# Substitutions in a minibinder against a cysteine hydrolase family protein

The target is a cysteine hydrolase family protein from Rosenbergiella epipactidis.

Target sequence: MFLLPEDTQVIFCDMHQPLINQSVTMSPSALAINNTVLAELCAHFHLTTSFLTVPVSEEPAGVIDSLKFLQTSINTFHRFDANPFEDTSFVDQLNRQPEKTIVISGFSTEIGVMFTALGALRRGYRVIIAIDAVGSRSTRTENAVINTLTSVGVQILPLATIAVSLESDFSTPIGKKVLSCIGRIKQ

Starting binder: MSDEELERYFLQQLEYLLRRVLRRLDFYRDNPDFTAKDREYFLRQLEEFAEAFEAFVKFEEELQR

Predicted complex (target, then binder):
């Protein structure tokens, strides 16, 4: 497995605390921690990052605090449609990014994650789901989604594999940071 | 971190950032419809590289006291 930092981007789906509190297949705490680890990897490798958001009626309404350090004026896409590819702002921005590999994380596996994965795959991207950084209200539902995504060519990989694929030489300073990140992943 | 490890860290950061700049430049060469958002993204990458380079220069100056 080989990932080039300059050809890899990460999309965080709908990481709102009120939504992820509903996660069963990854506890809300584990889901938050693992997405935080992914965000730190993005910082270490300078990966392009995007945040998809939806309206939530409960406070807090933004993405969870641990991810905010990656947010910029231009990488957050607030949408009302479950399918982010119906949002012209998101699609236009994605079409202008050079990275051909997309790692997807967030909530929920069967809605935001699934539609992001399928839309990106249809557009010719290499699509990877960070399996320990997604979550759902239902194990049965999540398993069906993962089976469907795998059958159409989406790769399903753990965060540890994604991290090592970006830098596998643990003797390097960044490789040591990869090891530190891996040690913090929740099961 | 030893001075040797810090030097390798700065150089590794510069390498990652430069590869990103070159990848985006190659993309623009093949996709010439340059937008205002393209300018913002590219300038941000150049600023990140410049900041990393400045940090490296300061590290080298500290080694010379």
């Amino acid at each position: 497995m080989f990932l080039l930092p300059e050809d890899t981007q990460v999309i965080f789906c709908d990481m709102h605390q009120p939504l992820i509190n509903q996660s069963v297949t990854m506890s809300p705490s584990a889901l938050a921690i693992n997405n935080t680890v992914l965000a730190e990897l993005c910082a270490h490798f300078h990966l392009t990052t995007s945040f998809l958001t939806v309206p939530v009626s409960e406070e807090p309404a933004g993405v969870i605090d641990s991810l905010k350090f990656l947010q910029t004026s231009i990488n957050t896409f607030h949408r009302f449609d479950a399918n982010p590819f119906e949002d012209t702002s998101f699609v236009d921005q994605l079409n202008r990014q050079p990275e051909k590999t997309i790692v997807i994380s967030g909530f929920s596996t069967e809605i935001g994650v699934m539609f992001t994965a399928l839309g990106a795959l249809r557009r010719g991207y290499r699509v990877i789901i960070a399996i320990d950084a997604v979550g759902s209200r239902s194990t049965r539902t999540e398993n069906a989604v993962i089976n469907t995504l795998t059958s159409v060519g989406v790769q399903i990989l753990p965060l540890a594999t994604i991290a090592v694929s970006l830098e596998s030489d643990f003797s390097t300073p960044i490789g040591k940071k990869v090891l530190s990140c891996i040690g913090r992943i929740k099961q | 971190m030893s001075d040797e490890e810090l030097e390798r860290y700065f150089l590794q950061q510069l390498e990652y950032l430069l590869r990103r700049v070159l990848r985006r430049l190659d993309f623009y060469r093949d996709n010439p419809d340059f937008t205002a958002k393209d300018r913002e993204y590219f300038l941000r990458q150049l600023e990140e590289f410049a900041e990393a380079f400045e940090a490296f220069v300061k590290f080298e100056e500290e080694l010379q006291r």

All structures and binding outcomes here are computed predictions, not measurements.

## L to F at position 17, R to K at position 19

This mutant is a weaker predicted binder than the parent sequence, the best design so far. F17 still packs against target H46, and K19 against target E6. Elsewhere, binder E40 and Y41 lose touch with target I74, which may contribute, but neither substitution can be singled out.

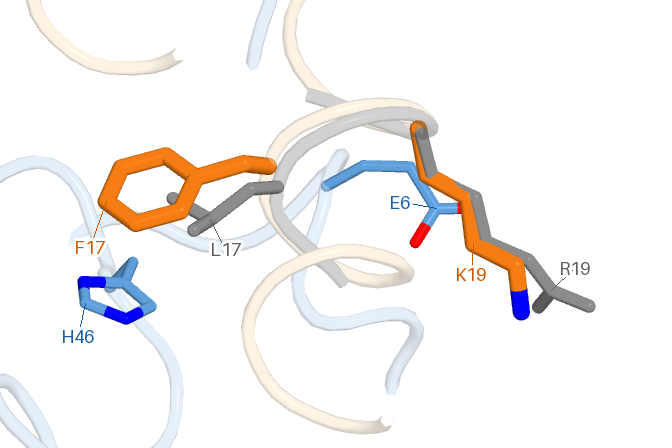
L17F and R19K near target E6 and H46, with old side chains gray, new ones orange and target residues blue. These views use one predicted model apiece and draw its polar contacts as dashes; the text follows the consensus of the predictions, so the two can differ.

## N to W at position 31

The substitution is predicted to leave binding about unchanged. In the binder's loop, N31 makes a backbone hydrogen bond to target R96, whereas W31 only grazes target N95 and R96. A new bond from binder R24 to the R96 backbone may compensate.

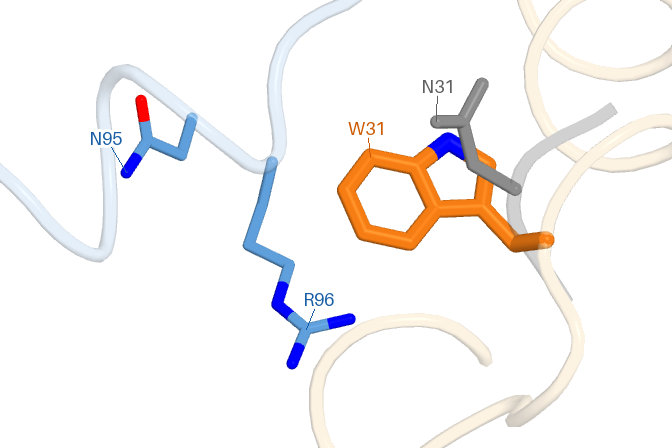
N31W beside target N95 and R96.

## Q to S at position 13

Predicted affinity improves, and this mutant becomes the parent sequence. On the first helix, Q13 hydrogen-bonds to target H46 and the H44 backbone. S13 keeps only the H46 bond, while binder Y9 now packs against H44. The smaller side chain probably lets the helix settle more comfortably.

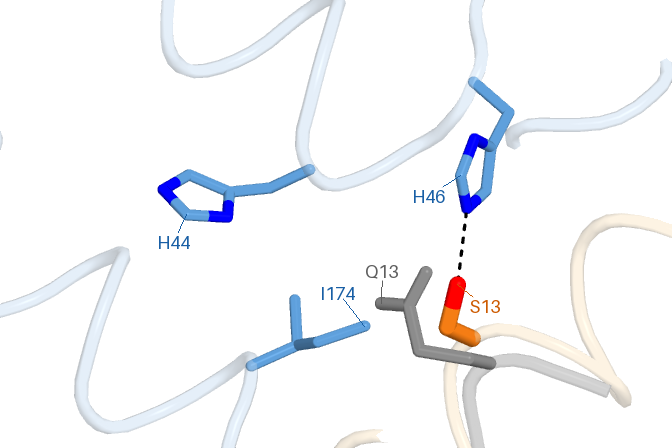
Q13S with target H44, H46 and I174.

## E to P at position 40

The mutant is expected to bind more weakly than the parent sequence. Neither residue holds a steady target contact here. Proline lacks the backbone NH used in helical hydrogen bonding, so it probably disturbs the binder's second helix.

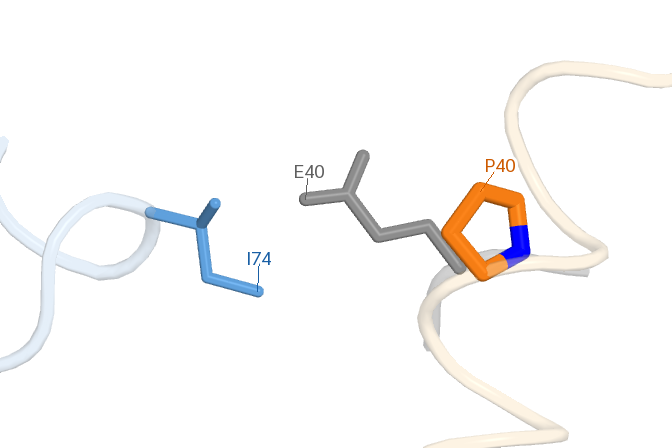
E40P near target I74.

## E to Q at position 5, Y to R at position 9

Together, these substitutions are predicted to make a far poorer binder. Q5 loses the salt bridge that E5 forms with target K176. R9 abandons the tyrosine's contacts with target H44, P173 and I174, and the binder shifts so that R9 meets the target's E40 and F69. Making this end of the helix more positive may disfavor its place near K176.

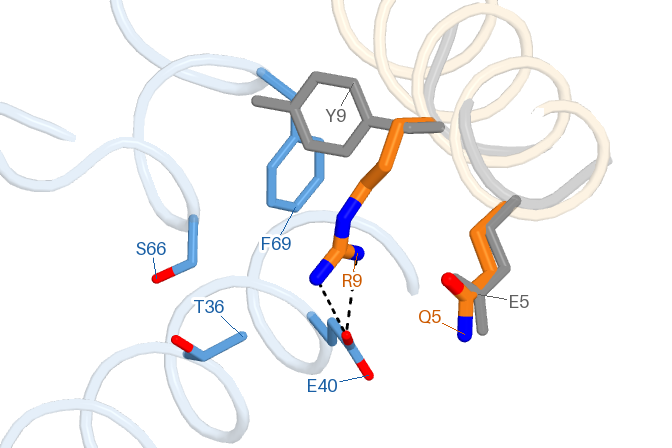
Y9R and E5Q with target T36, E40, S66 and F69, the old binder laid onto the new pose.

## R to L at positions 20 and 23

Predicted affinity falls sharply, and the mutant cannot be placed reliably on the target. Both parent arginines lie against target E6; R20 also bonds to the H46 backbone, and R23 pairs with D7. Two leucines plausibly suit this acidic, polar surface badly.

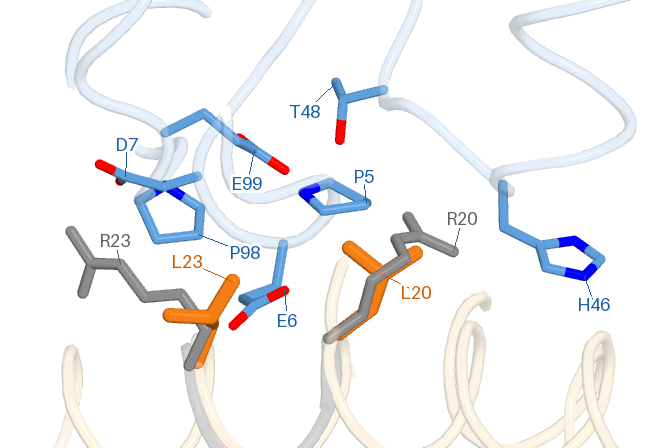
R23L and R20L laid onto the earlier pose, with target P5, E6, D7, H46, T48, P98 and E99.

## R to T at position 20, Y to L at position 41

This mutant is roughly equivalent to the parent sequence in predicted binding. T20 keeps target E6 but loses H46, while L41, on the second helix, keeps target R96 but loses Q93. Those lost contacts appear dispensable in this background.

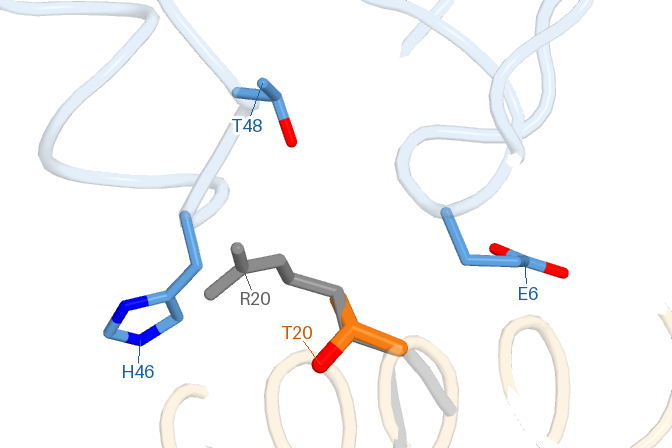
R20T with target E6, H46 and T48.

## Y to E at position 9, R to K at position 20

Modelled binding stays about the same. E9 gives up target H44 and I174, retains P173 and forms a salt bridge with K177. K20 preserves the arginine's contacts and adds a hydrogen bond to target T48. Gains and losses may cancel, and the parent sequence stands.

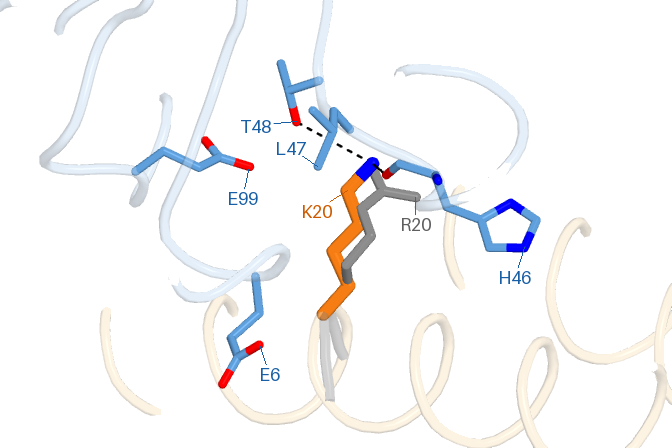
R20K with target E6, H46, L47, T48 and E99.

## Y to A at position 16, L to H at position 17

Predicted affinity is severely compromised. Y16 lies against target P5, F45 and I174 and hydrogen-bonds to E167, whereas A16 merely brushes H46. H17 keeps its contact with target H46 and adds a hydrogen bond. Lost nonpolar packing at position 16 is the likelier cause, although it is not tested alone.

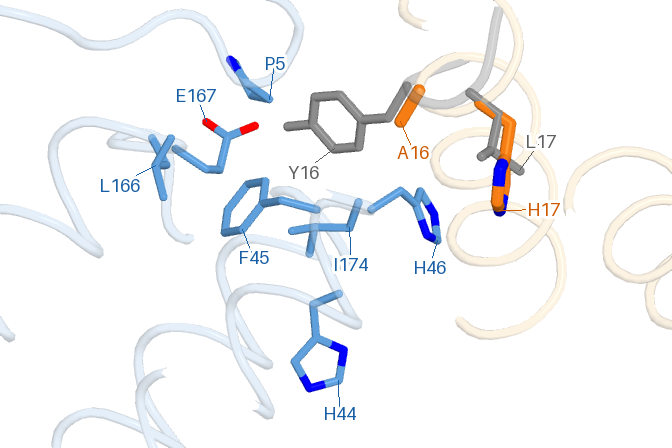
Y16A and L17H with target P5, H44, F45, H46, L166, E167 and I174.

## Y to L at position 9, Y to I at position 16

This mutant is a stronger predicted binder and becomes the parent sequence. L9 rests on target P173 and K177, and I16 on F45 and H46, while binder S13 gains packing against H46. Both tyrosine hydrogen bonds disappear, suggesting that a close aliphatic fit matters more here. The credit belongs to the pair.

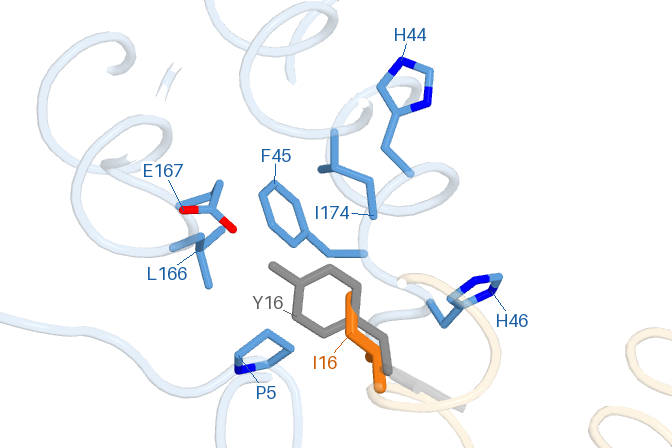
Y16I with target P5, H44, F45, H46, L166, E167 and I174.

## E to Q at position 5, L to V at position 9

The pair is predicted to leave a much poorer binder. Neutral Q5 cannot form the salt bridge to target K176, and the shorter V9 reaches P173 but not K177. Both large setbacks involving Q5 suggest that the charge matters, but position 9 changes each time too.

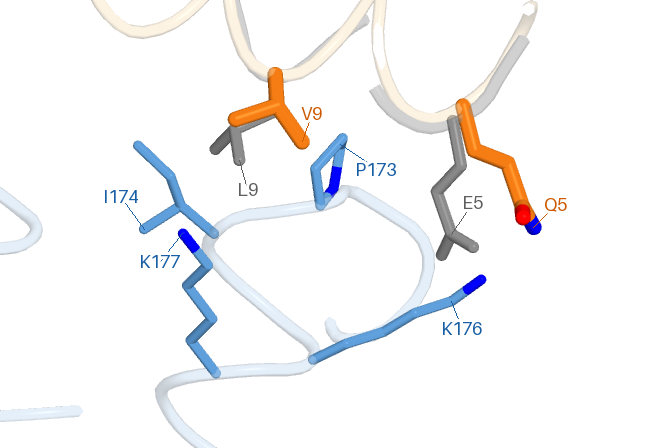
L9V and E5Q with target P173, I174, K176 and K177.

## Q to M at position 12, Y to V at position 41

Expected affinity drops steeply, with no dependable binding pose. Q12 hydrogen-bonds to target E167, T172 and the I174 backbone, a network methionine cannot reproduce. Y41 contacts target Q93 and R96, and valine is shorter and less favorable in a helix. The earlier tolerance of L41 points tentatively to position 12.

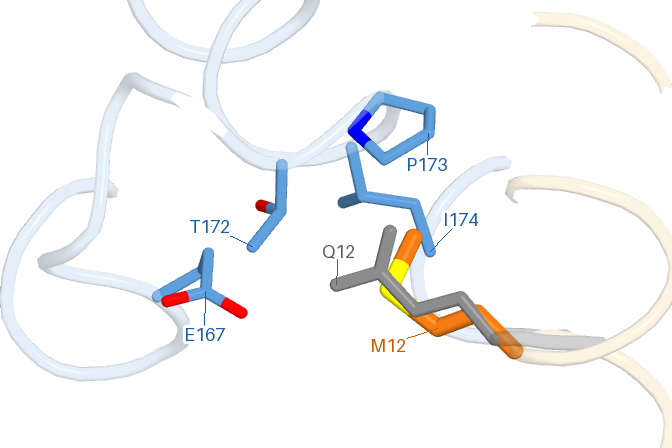
Q12M laid onto the earlier pose, with target E167, T172, P173 and I174.

## S to Q at position 13

This reversion is a far weaker predicted binder, and its placement is uncertain. S13 packs against target H46, where glutamine may now be too bulky. The starting design accommodates Q13, so the penalty apparently depends on the substitutions at positions 9 and 16.

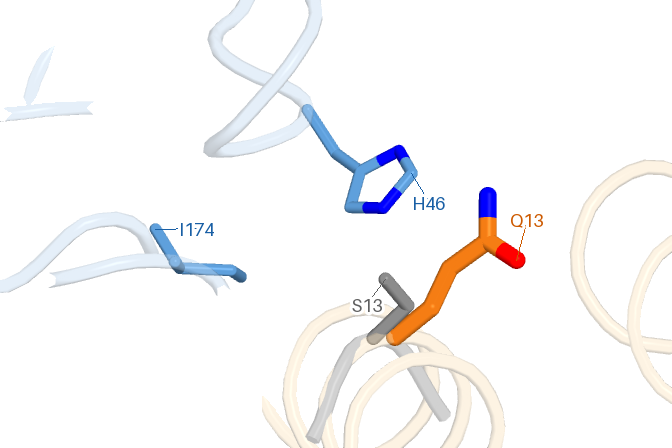
S13Q laid onto the earlier pose, with target H46 and I174.

## R to K at position 20, R to A at position 23

These substitutions are predicted to make a better binder, and both enter the parent sequence. K20 retains contacts with target E6, H46 and T48 and adds a salt bridge to E99. A23 gives up target D7 and P98 but still touches E6, while binder E40 and Y41 regain target I74. The new salt bridge may help, but the two effects are not separated.

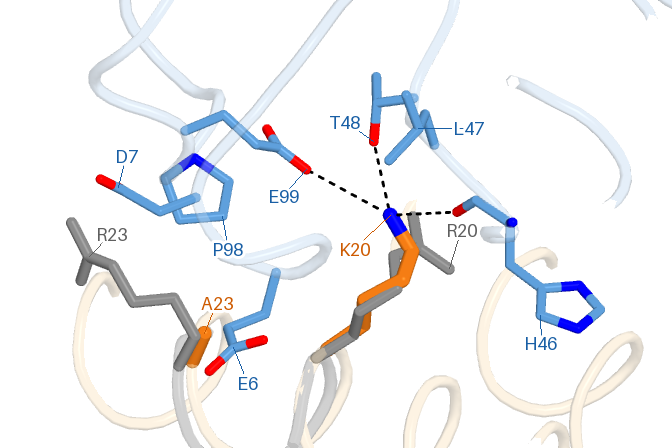
R20K and R23A with target E6, D7, H46, L47, T48, P98 and E99.

## Y to F at position 41

Predicted affinity is essentially unaltered. Without the hydroxyl, F41 loses hydrogen bonds to target Q93 and the I74 backbone, along with packing on Q97. Its ring still meets I74 and Q93, which seems sufficient.

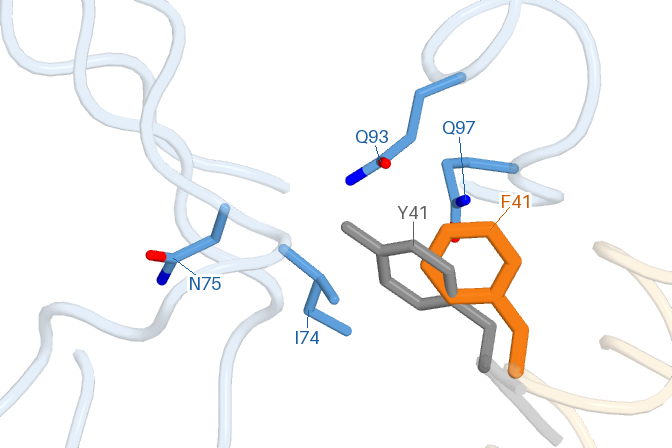
Y41F with target I74, N75, Q93 and Q97.

## A to E at position 50

The mutant is expected to bind about as well as the parent sequence. Neither side chain at this second-helix position steadily contacts the target, so the added charge probably faces solvent.

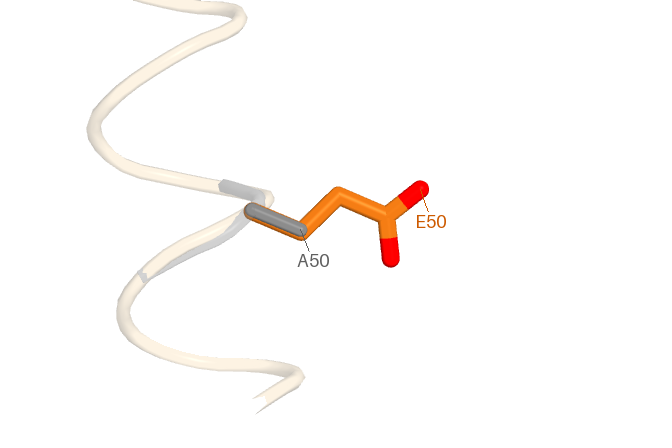
A50E, with no target residue close enough to draw.

## A to R at position 23, Y to F at position 41

Predicted binding is again little changed. R23 recovers target P98 and the salt bridge with D7, while F41 packs against target Q93 and R96 but leaves I74. Since F41 alone is also neutral, the restored salt bridge appears to bring no net benefit.

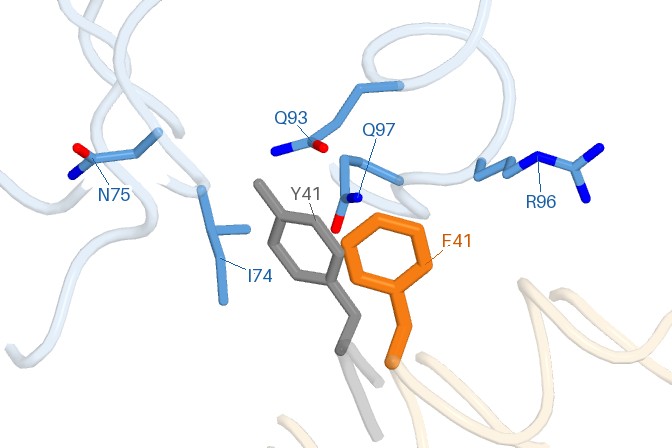
Y41F with target I74, N75, Q93, R96 and Q97.

## The resulting design

The best design carries L9, S13, I16, K20 and A23. It is predicted to bind far better than the starting design, with a confidently modelled interface.

Final binder: MSDEELERLFLQSLEILLRKVLARLDFYRDNPDFTAKDREYFLRQLEEFAEAFEAFVKFEEELQR

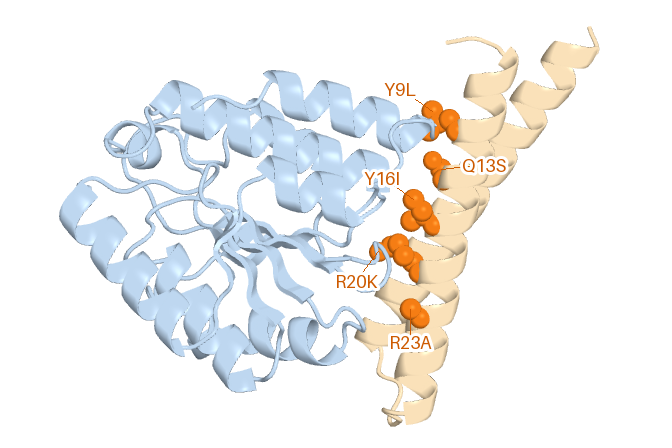
The final complex, with the target pale blue, the binder pale orange and side chains that differ from the start as orange spheres.

## What this target wants from a binder

The predictions favor an interface carried mainly by the binder's first helix. Small S13, the only substitution to help on its own, sits against target H46. Medium aliphatic side chains work well together at position 9, on target P173 and K177, and position 16, on P5, F45 and H46.

The favored polar residues are E5 opposite target K176, Q12 bonding to E167, T172 and I174, and K20 reaching H46, T48 and E99, although each is tested only in paired substitutions. Position 23 accepts alanine or arginine, and position 41 tyrosine or phenylalanine. Binder R24, F27 and D38 contact the target's R96 to P98 stretch but are never varied.

The predictions argue against glutamine at position 13 and proline at position 40. They also disfavor the pairs F17 with K19, Q5 with R9 or V9, L20 with L23, A16 with H17, and M12 with V41. Overall, they favor side chains sized to fit over those that simply add contacts.